The starting design is a 91-residue helical minibinder directed at the acyl-coenzyme A thioesterase THEM4 from Clostridia.

Starting design: SKEEEKLYREFAKNPESALRMIREQIELIERLRKEYPEYAWILEEMIMILKEHIEMVRREFSERVLRSIFRVQMQNLKFLRDMVEKEERER

Target, possibly one domain of the full protein: MPKGLSPEDNWCFACGPANPIGLKLSFYEEGEKVKARFRVKPEHQGWPGLVHGGLLATLCDEAMAQWLWRRGFVAFTGELKVRFRRGVAVGEEVLVEAWLKERKGPLFLLAAQVLNAAGLPAVTAEGKFILKGHNP

In silico complex, binder last:
């Protein structure tokens, strides 16, 4: 189970099945990446008809955290850098993915992106995560 | 490695040994922070995390906790060694 939590105890806004207003992202691994699909609903809007940019940033942050967690690392975001490239419409299904760019001891530099329905980057992101512990 | 496992056994010997070794790493990092101010941001984060580890050891002296925090200490040392070697080559 994600983050070592049973489903009823996982209230994460991004991936937690127990969170009634959560995004309920379900990640899978493909090669060196973690990925999830997400369909934008009306309640996810920022500007009319478009997803809130901060929600896209949340997708990226969670994907990078999932990459680490699945490999047994307890590491938290120290820095998140996000570049918004294209808007995403309500009703659109996007693909978020994340991968490791570089590791320096306890420091992980991860990348993520959100691909729109046409397969083009809507958001690109980089995160610096610092190791706090390990999951068995 | 056999060397890391020997070091772990000393770390995990008793709570006093574990706390001593965490404090020694904090002291080392505090000295390096002053010598390499361009790295202060990550060295300060390492110190904060190590201080949390002190509290974790005080709360729970178990194999799970000790292995978790020991691995972090080894990763910190790897970073610090690489940092010093890089900066000394560039002087």
């Amino acid at each position: 189970m994600p983050k070592g939590l049973s489903p009823e105890d996982n209230w994460c806004f991004a991936c937690g099945p127990a969170n009634p207003i959560g995004l309920k992202l379900s990640f899978y691994e493909e090669g060196e990446k973690v990925k999830a699909r997400f369909r934008v609903k009306p309640e996810h809007q920022g500007w009319p008809g478009l997803v809130h940019g901060g929600l896209l940033a949340t997708l990226c942050d969670e994907a990078m955290a999932q990459w680490l967690w699945r490999r047994g690392f307890v590491a938290f975001t120290g820095e998140l850098k996000v570049r918004f490239r294209r808007g995403v419409a309500v009703g659109e299904e996007v693909l978020v993915e994340a991968w490791l760019k570089e590791r320096k001891g306890p420091l992980f530099l991860l990348a993520a992106q959100v691909l729109n329905a046409a397969g083009l980057p809507a958001v690109t992101a980089e995160g610096k995560f610092i190791l706090k512990g390990h999951n068995p | 490695s056999k060397e890391e496992e020997k070091l772990y056994r000393e770390f995990a010997k008793n709570p006093e040994s574990a706390l001593r070794m965490i404090r020694e790493q904090i002291e080392l990092i505090e000295r390096l922070r002053k010598e390499y101010p361009e790295y202060a941001w990550i060295l300060e984060e390492m110190i904060m995390i190590l201080k949390e580890h002190i509290e974790m050891v005080r709360r729970e002296f178990s194999e799970r906790v000790l292995r978790s925090i020991f691995r972090v200490q080894m990763q910190n040392l790897k970073f610090l060694r690489d940092m010093v070697e890089k900066e000394e080559r560039e002087r």

The binder lays helices 3 and 4 across the target's strands and a neighbouring loop. On helix 3, W41, I42, E45, M46 and I49 cover target P106, L107, K128, I130 and K132, while H53 hydrogen-bonds to the target backbone at K132. On helix 4, R71, V72, Q75 and F79 meet the target stretches K104 to P106 and L131 to H134. Binder S68 adds a hydrogen bond to the backbone of target H134, and binder Q75 another to target R103.

All structures and binding effects here come from computation, not measurement. Each candidate makes one swap in the binder and is compared with the reference, the best design so far.

What happens with V72→F, on helix 4?

Predicted binding is greatly reduced. Valine sits against target L131, K132 and G133, whereas with phenylalanine the binder cannot be placed reliably. The ring is probably too large for a spot so close to the target's strand.

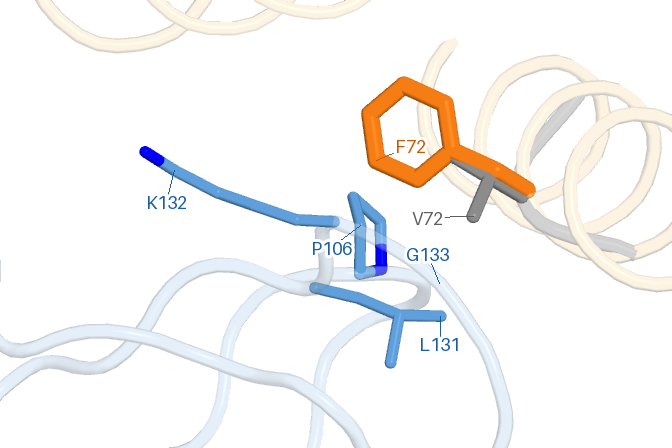
V72→F laid onto the earlier pose, with the old side chain gray, the new one orange, and target P106, L131, K132 and G133 blue. In every panel, a dashed line is a polar contact in that particular model; the text goes by what most predictions agree on, which may be fewer bonds.

How does F79→H, further along that helix, fare?

It ranks far lower. Phenylalanine rests on target K104 and P106, and histidine leaves the binding arrangement uncertain. A smaller, more polar ring may be a poor partner for proline and the hydrocarbon part of lysine.

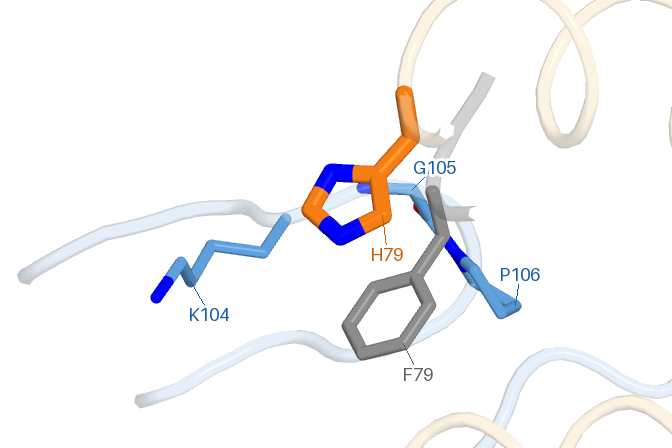
F79→H beside target K104, G105 and P106.

What does R71→A do on helix 4?

Computed binding goes up, and this candidate becomes the reference. Arginine lies against target H134, which alanine only grazes, so added contact does not explain the gain. Removing a positive charge may help near a target surface rich in lysine and arginine.

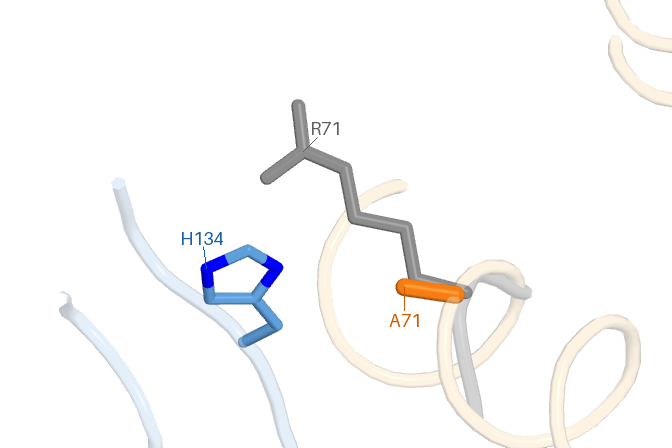
R71→A beside target H134.

And F79→I?

This swap is expected to hurt badly. The ring's contacts with target K104 and P106 give way to a complex that cannot be modelled with confidence. Isoleucine is hydrophobic too, which suggests that the position needs a ring's reach or flat face as well.

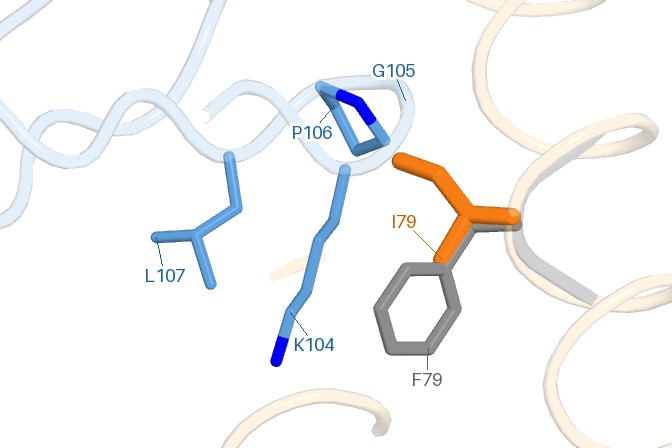
F79→I laid onto the earlier pose, with target K104 to L107.

Where does N76→I, on the binder's helix 4, rank?

Far below the reference. Asparagine only brushes target P106, yet the isoleucine candidate has no dependable placement. So light a contact does not explain the loss, though a branched side chain might crowd its neighbours.

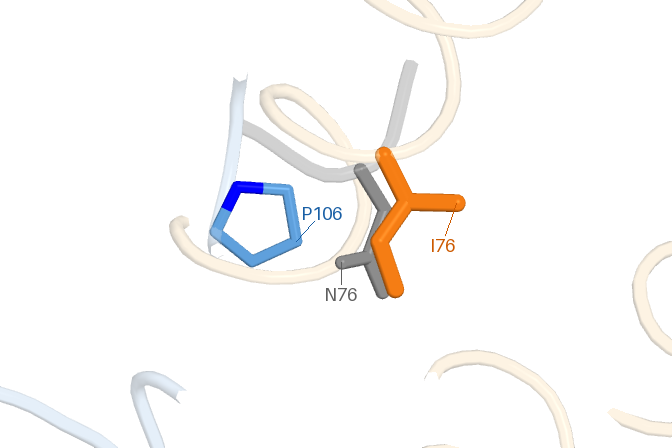
Binder N76→I beside target P106.

What comes of S68→L, earlier in helix 4?

Computed binding drops steeply. Serine hydrogen-bonds to the backbone of target H134, and with leucine the binder's position is unresolved. Leucine's side chain cannot make that bond, and its bulk may also obstruct a close approach.

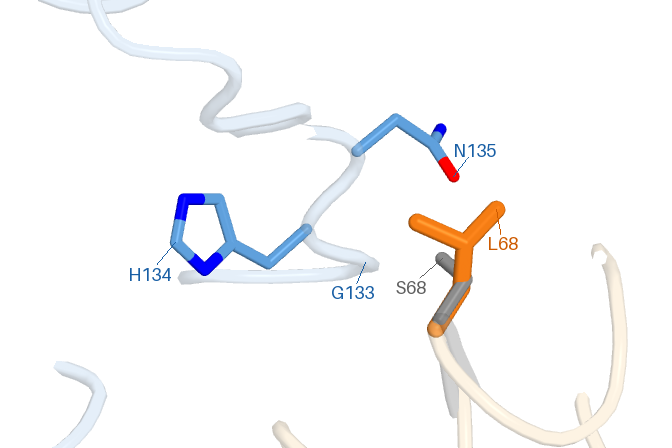
S68→L overlaid on the earlier pose, with target G133, H134 and N135.

How does helix 3 take I49→F?

The candidate ranks much lower. Isoleucine fits against target I130 and K132, while phenylalanine yields no trustworthy arrangement. Both are nonpolar, so size and shape are the likely problem.

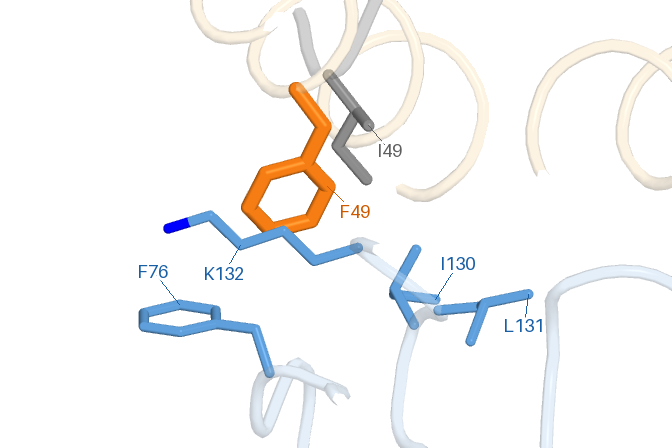
I49→F among target F76, I130, L131 and K132.

Does E45→A, also on helix 3, matter?

Predicted binding is essentially unchanged, so the reference keeps E45. In this reference the glutamate has no persistent target contact. Alanine lightly meets target F76 and I130, and binder M48 comes to rest on target F76, but these changes bring no clear net benefit.

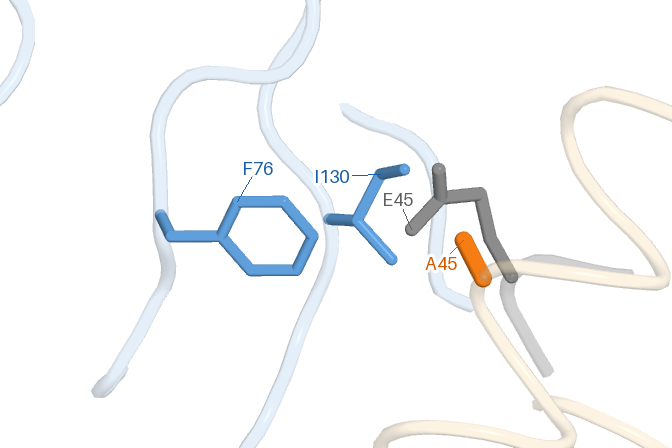
E45→A near target F76 and I130.

What about F79→D?

Predicted binding is sharply reduced. Phenylalanine covers target K104 and P106, but the aspartate candidate finds no convincing fit. Any attraction to the lysine apparently cannot make up for putting a short, charged group in place of a broad nonpolar face.

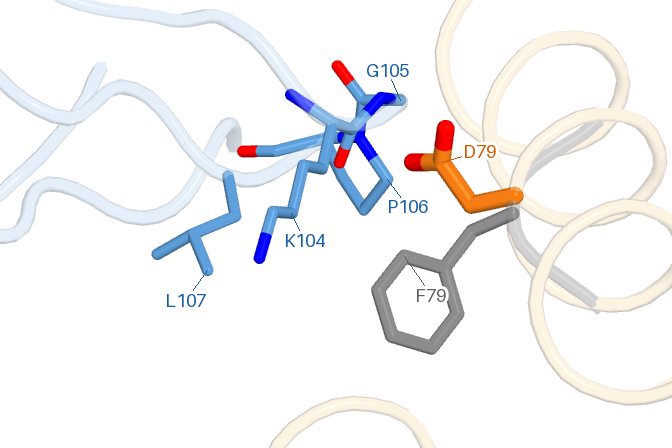
F79→D superimposed on the earlier pose, with target K104 to L107.

What is the effect of A71→E?

It ranks higher, and E71 is carried forward. Glutamate lies against target H134, restoring contact that alanine scarcely makes. Arginine also reaches that histidine, so the rising order of arginine, alanine and glutamate points to charge: an acid plausibly suits the surroundings of target R103, although no salt bridge to it is seen.

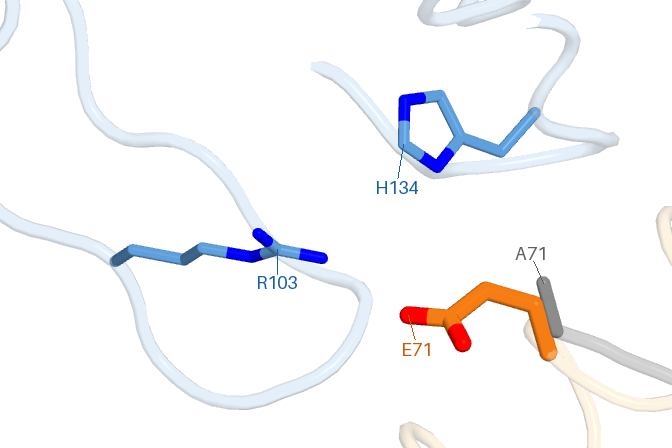
A71→E with target R103 and H134.

How does F79→L compare?

Computed binding goes down. Leucine meets target K104 and P106 just as phenylalanine does, so the contact partners alone do not explain the drop. A flat aromatic ring probably covers them more closely.

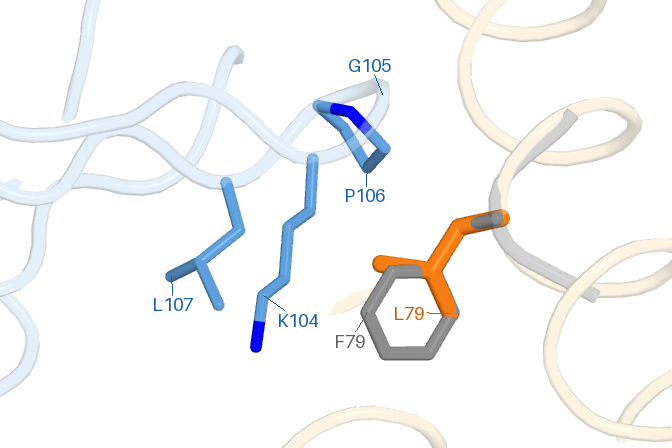
F79→L beside target K104, G105, P106 and L107.

What follows from Q75→M, in helix 4?

A large fall in predicted binding. Glutamine touches target G105, P106 and L131, while methionine keeps the loop contacts but loses L131. The polar amide may matter too, although its starting hydrogen bond to target R103 is not seen in this reference.

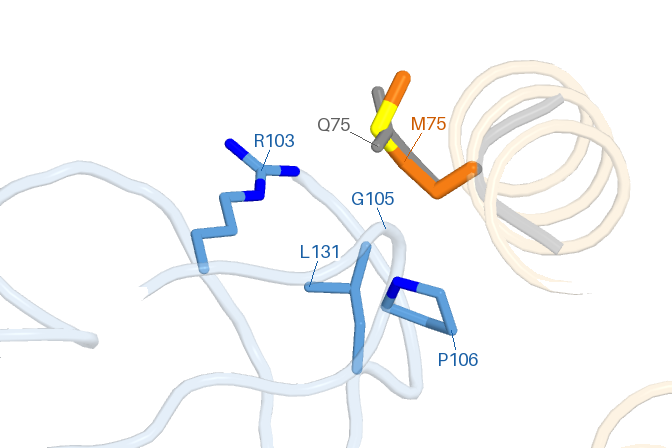
Q75→M among target R103, G105, P106 and L131.

And I49→Q?

This one ranks far lower. In the reference, isoleucine leans on target K132; with glutamine, the model of the complex is unreliable. Taken with the phenylalanine result, this suggests a need for a nonpolar side chain of moderate size.

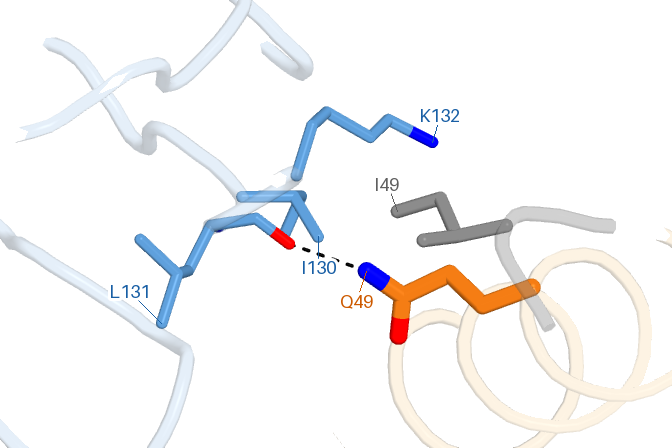
I49→Q next to target I130, L131 and K132.

What does V72→N change?

It is expected to hurt severely. Valine nestles against target L131, K132 and G133, and asparagine leaves the binder without a well-defined placement. The two are similar in size, so the likely cost is burying a polar amide where valine offers only hydrocarbon.

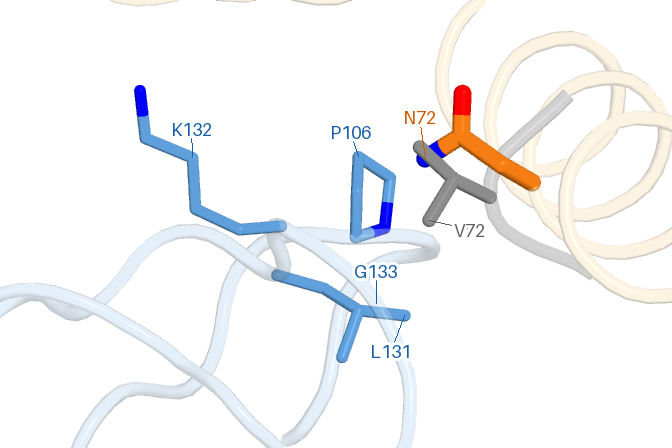
V72→N with target P106, L131, K132 and G133.

Does F79→Y make a difference?

It ranks about level, and F79 stays. Tyrosine preserves the contacts with target K104 and P106. The shared six-membered aromatic ring seems to be what counts, with the hydroxyl tolerated but adding nothing evident.

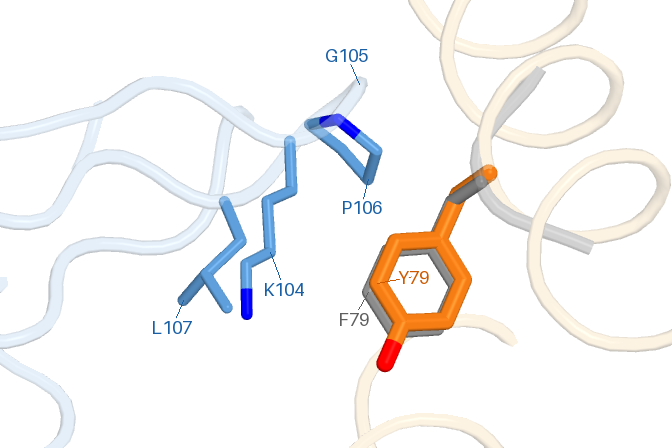
F79→Y alongside target K104, G105, P106 and L107.

How does E45→I turn out?

Predicted binding is improved, and I45 joins the reference. Glutamate here contacts only target I130, whereas isoleucine reaches target F76 as well, plausibly a better match for this hydrophobic patch. Binder W41 loses contact with target L107, and binder M48 gains contact with target F76. That gain also appears with alanine, so it is unlikely to explain the improvement alone.

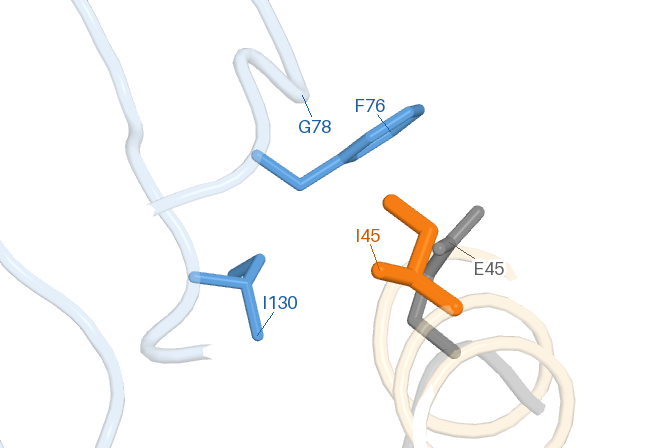
E45→I facing target F76, G78 and I130.

What about I45→M at the same position?

Computed binding goes down a long way. Methionine keeps target I130 but loses F76. Elsewhere, binder W41 picks up target L107 and I130, while binder Q75 parts from target L131. Compact, branched isoleucine may seat the helices in a way that flexible methionine does not.

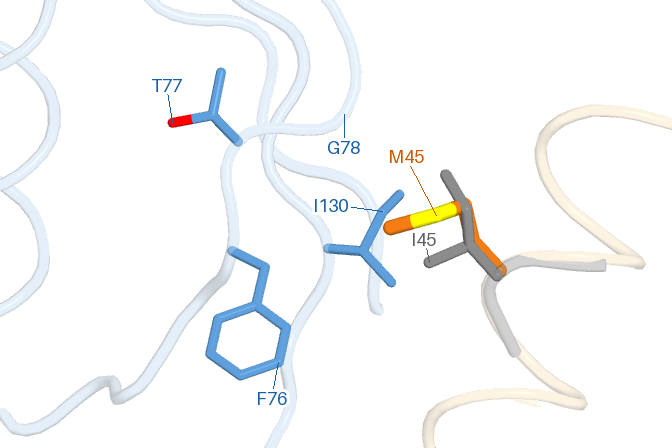
I45→M with target F76, T77, G78 and I130.

Where does V72→A land?

It ranks lower. Valine contacts target L131 and K132 in this reference, but alanine reaches only L131, and binder F79 loses touch with target K104. Alanine probably underfills the space that valine occupies.

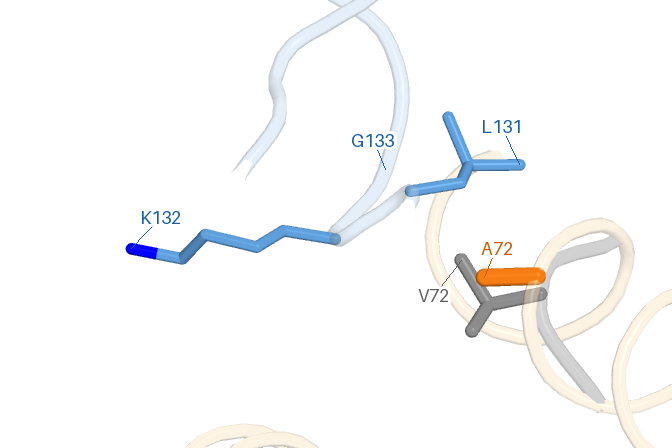
V72→A beside target L131, K132 and G133.

What does M48→W do on helix 3?

Predicted binding is reduced. Both side chains lie against target F76, so the contacts give no clear reason. The large, rigid tryptophan may adapt less well to the surface.

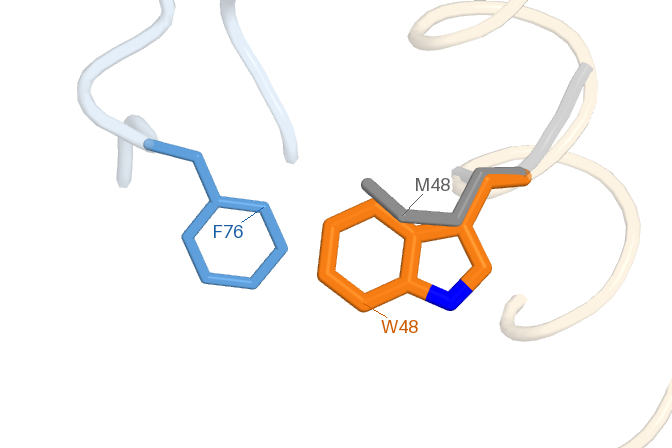
M48→W next to target F76.

Which design ranks highest overall?

It is the one carrying E45→I and R71→E, the latter by way of alanine. It ranks far above the start, and its interface is predicted with confidence.

Final design: SKEEEKLYREFAKNPESALRMIREQIELIERLRKEYPEYAWILEIMIMILKEHIEMVRREFSERVLRSIFEVQMQNLKFLRDMVEKEERER

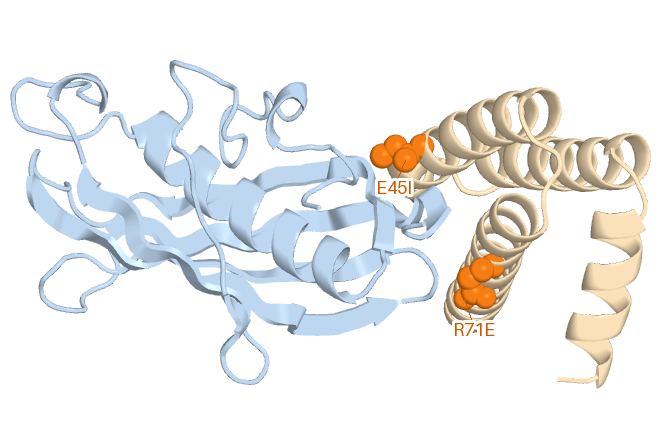
The whole final complex, with the target pale blue, the binder pale orange, and the changed side chains I45 and E71 as orange spheres.

What does this target want from a binder?

The predictions favor two helices with closely fitted nonpolar side chains. On helix 3, that means branched I45 against target F76 and I130, M48 beside target F76, and medium-sized I49 on target I130 and K132. On helix 4, it means V72 against target L131 and K132, and phenylalanine or tyrosine at position 79 over target K104 and P106.

Around that core, they favor small S68 bonding to the backbone of target H134, glutamate over alanine or arginine at binder position 71, and keeping the binder's amides Q75 and N76. The final model also has binder E52 in a salt bridge with target K132, binder H53 bonded to that lysine's backbone, and binder W41, I42 and M46 extending the contact surface, though no swap tests these.

The predictions argue against extra bulk at binder positions 48, 49, 68 and 72, polar amides at 49 and 72, and trimming 72 to alanine. They also disfavor methionine at 45 or 75, isoleucine at 76, and histidine, aspartate or an aliphatic side chain at 79. A more hydrophobic residue is expected to help only where its shape fits the target surface beneath it.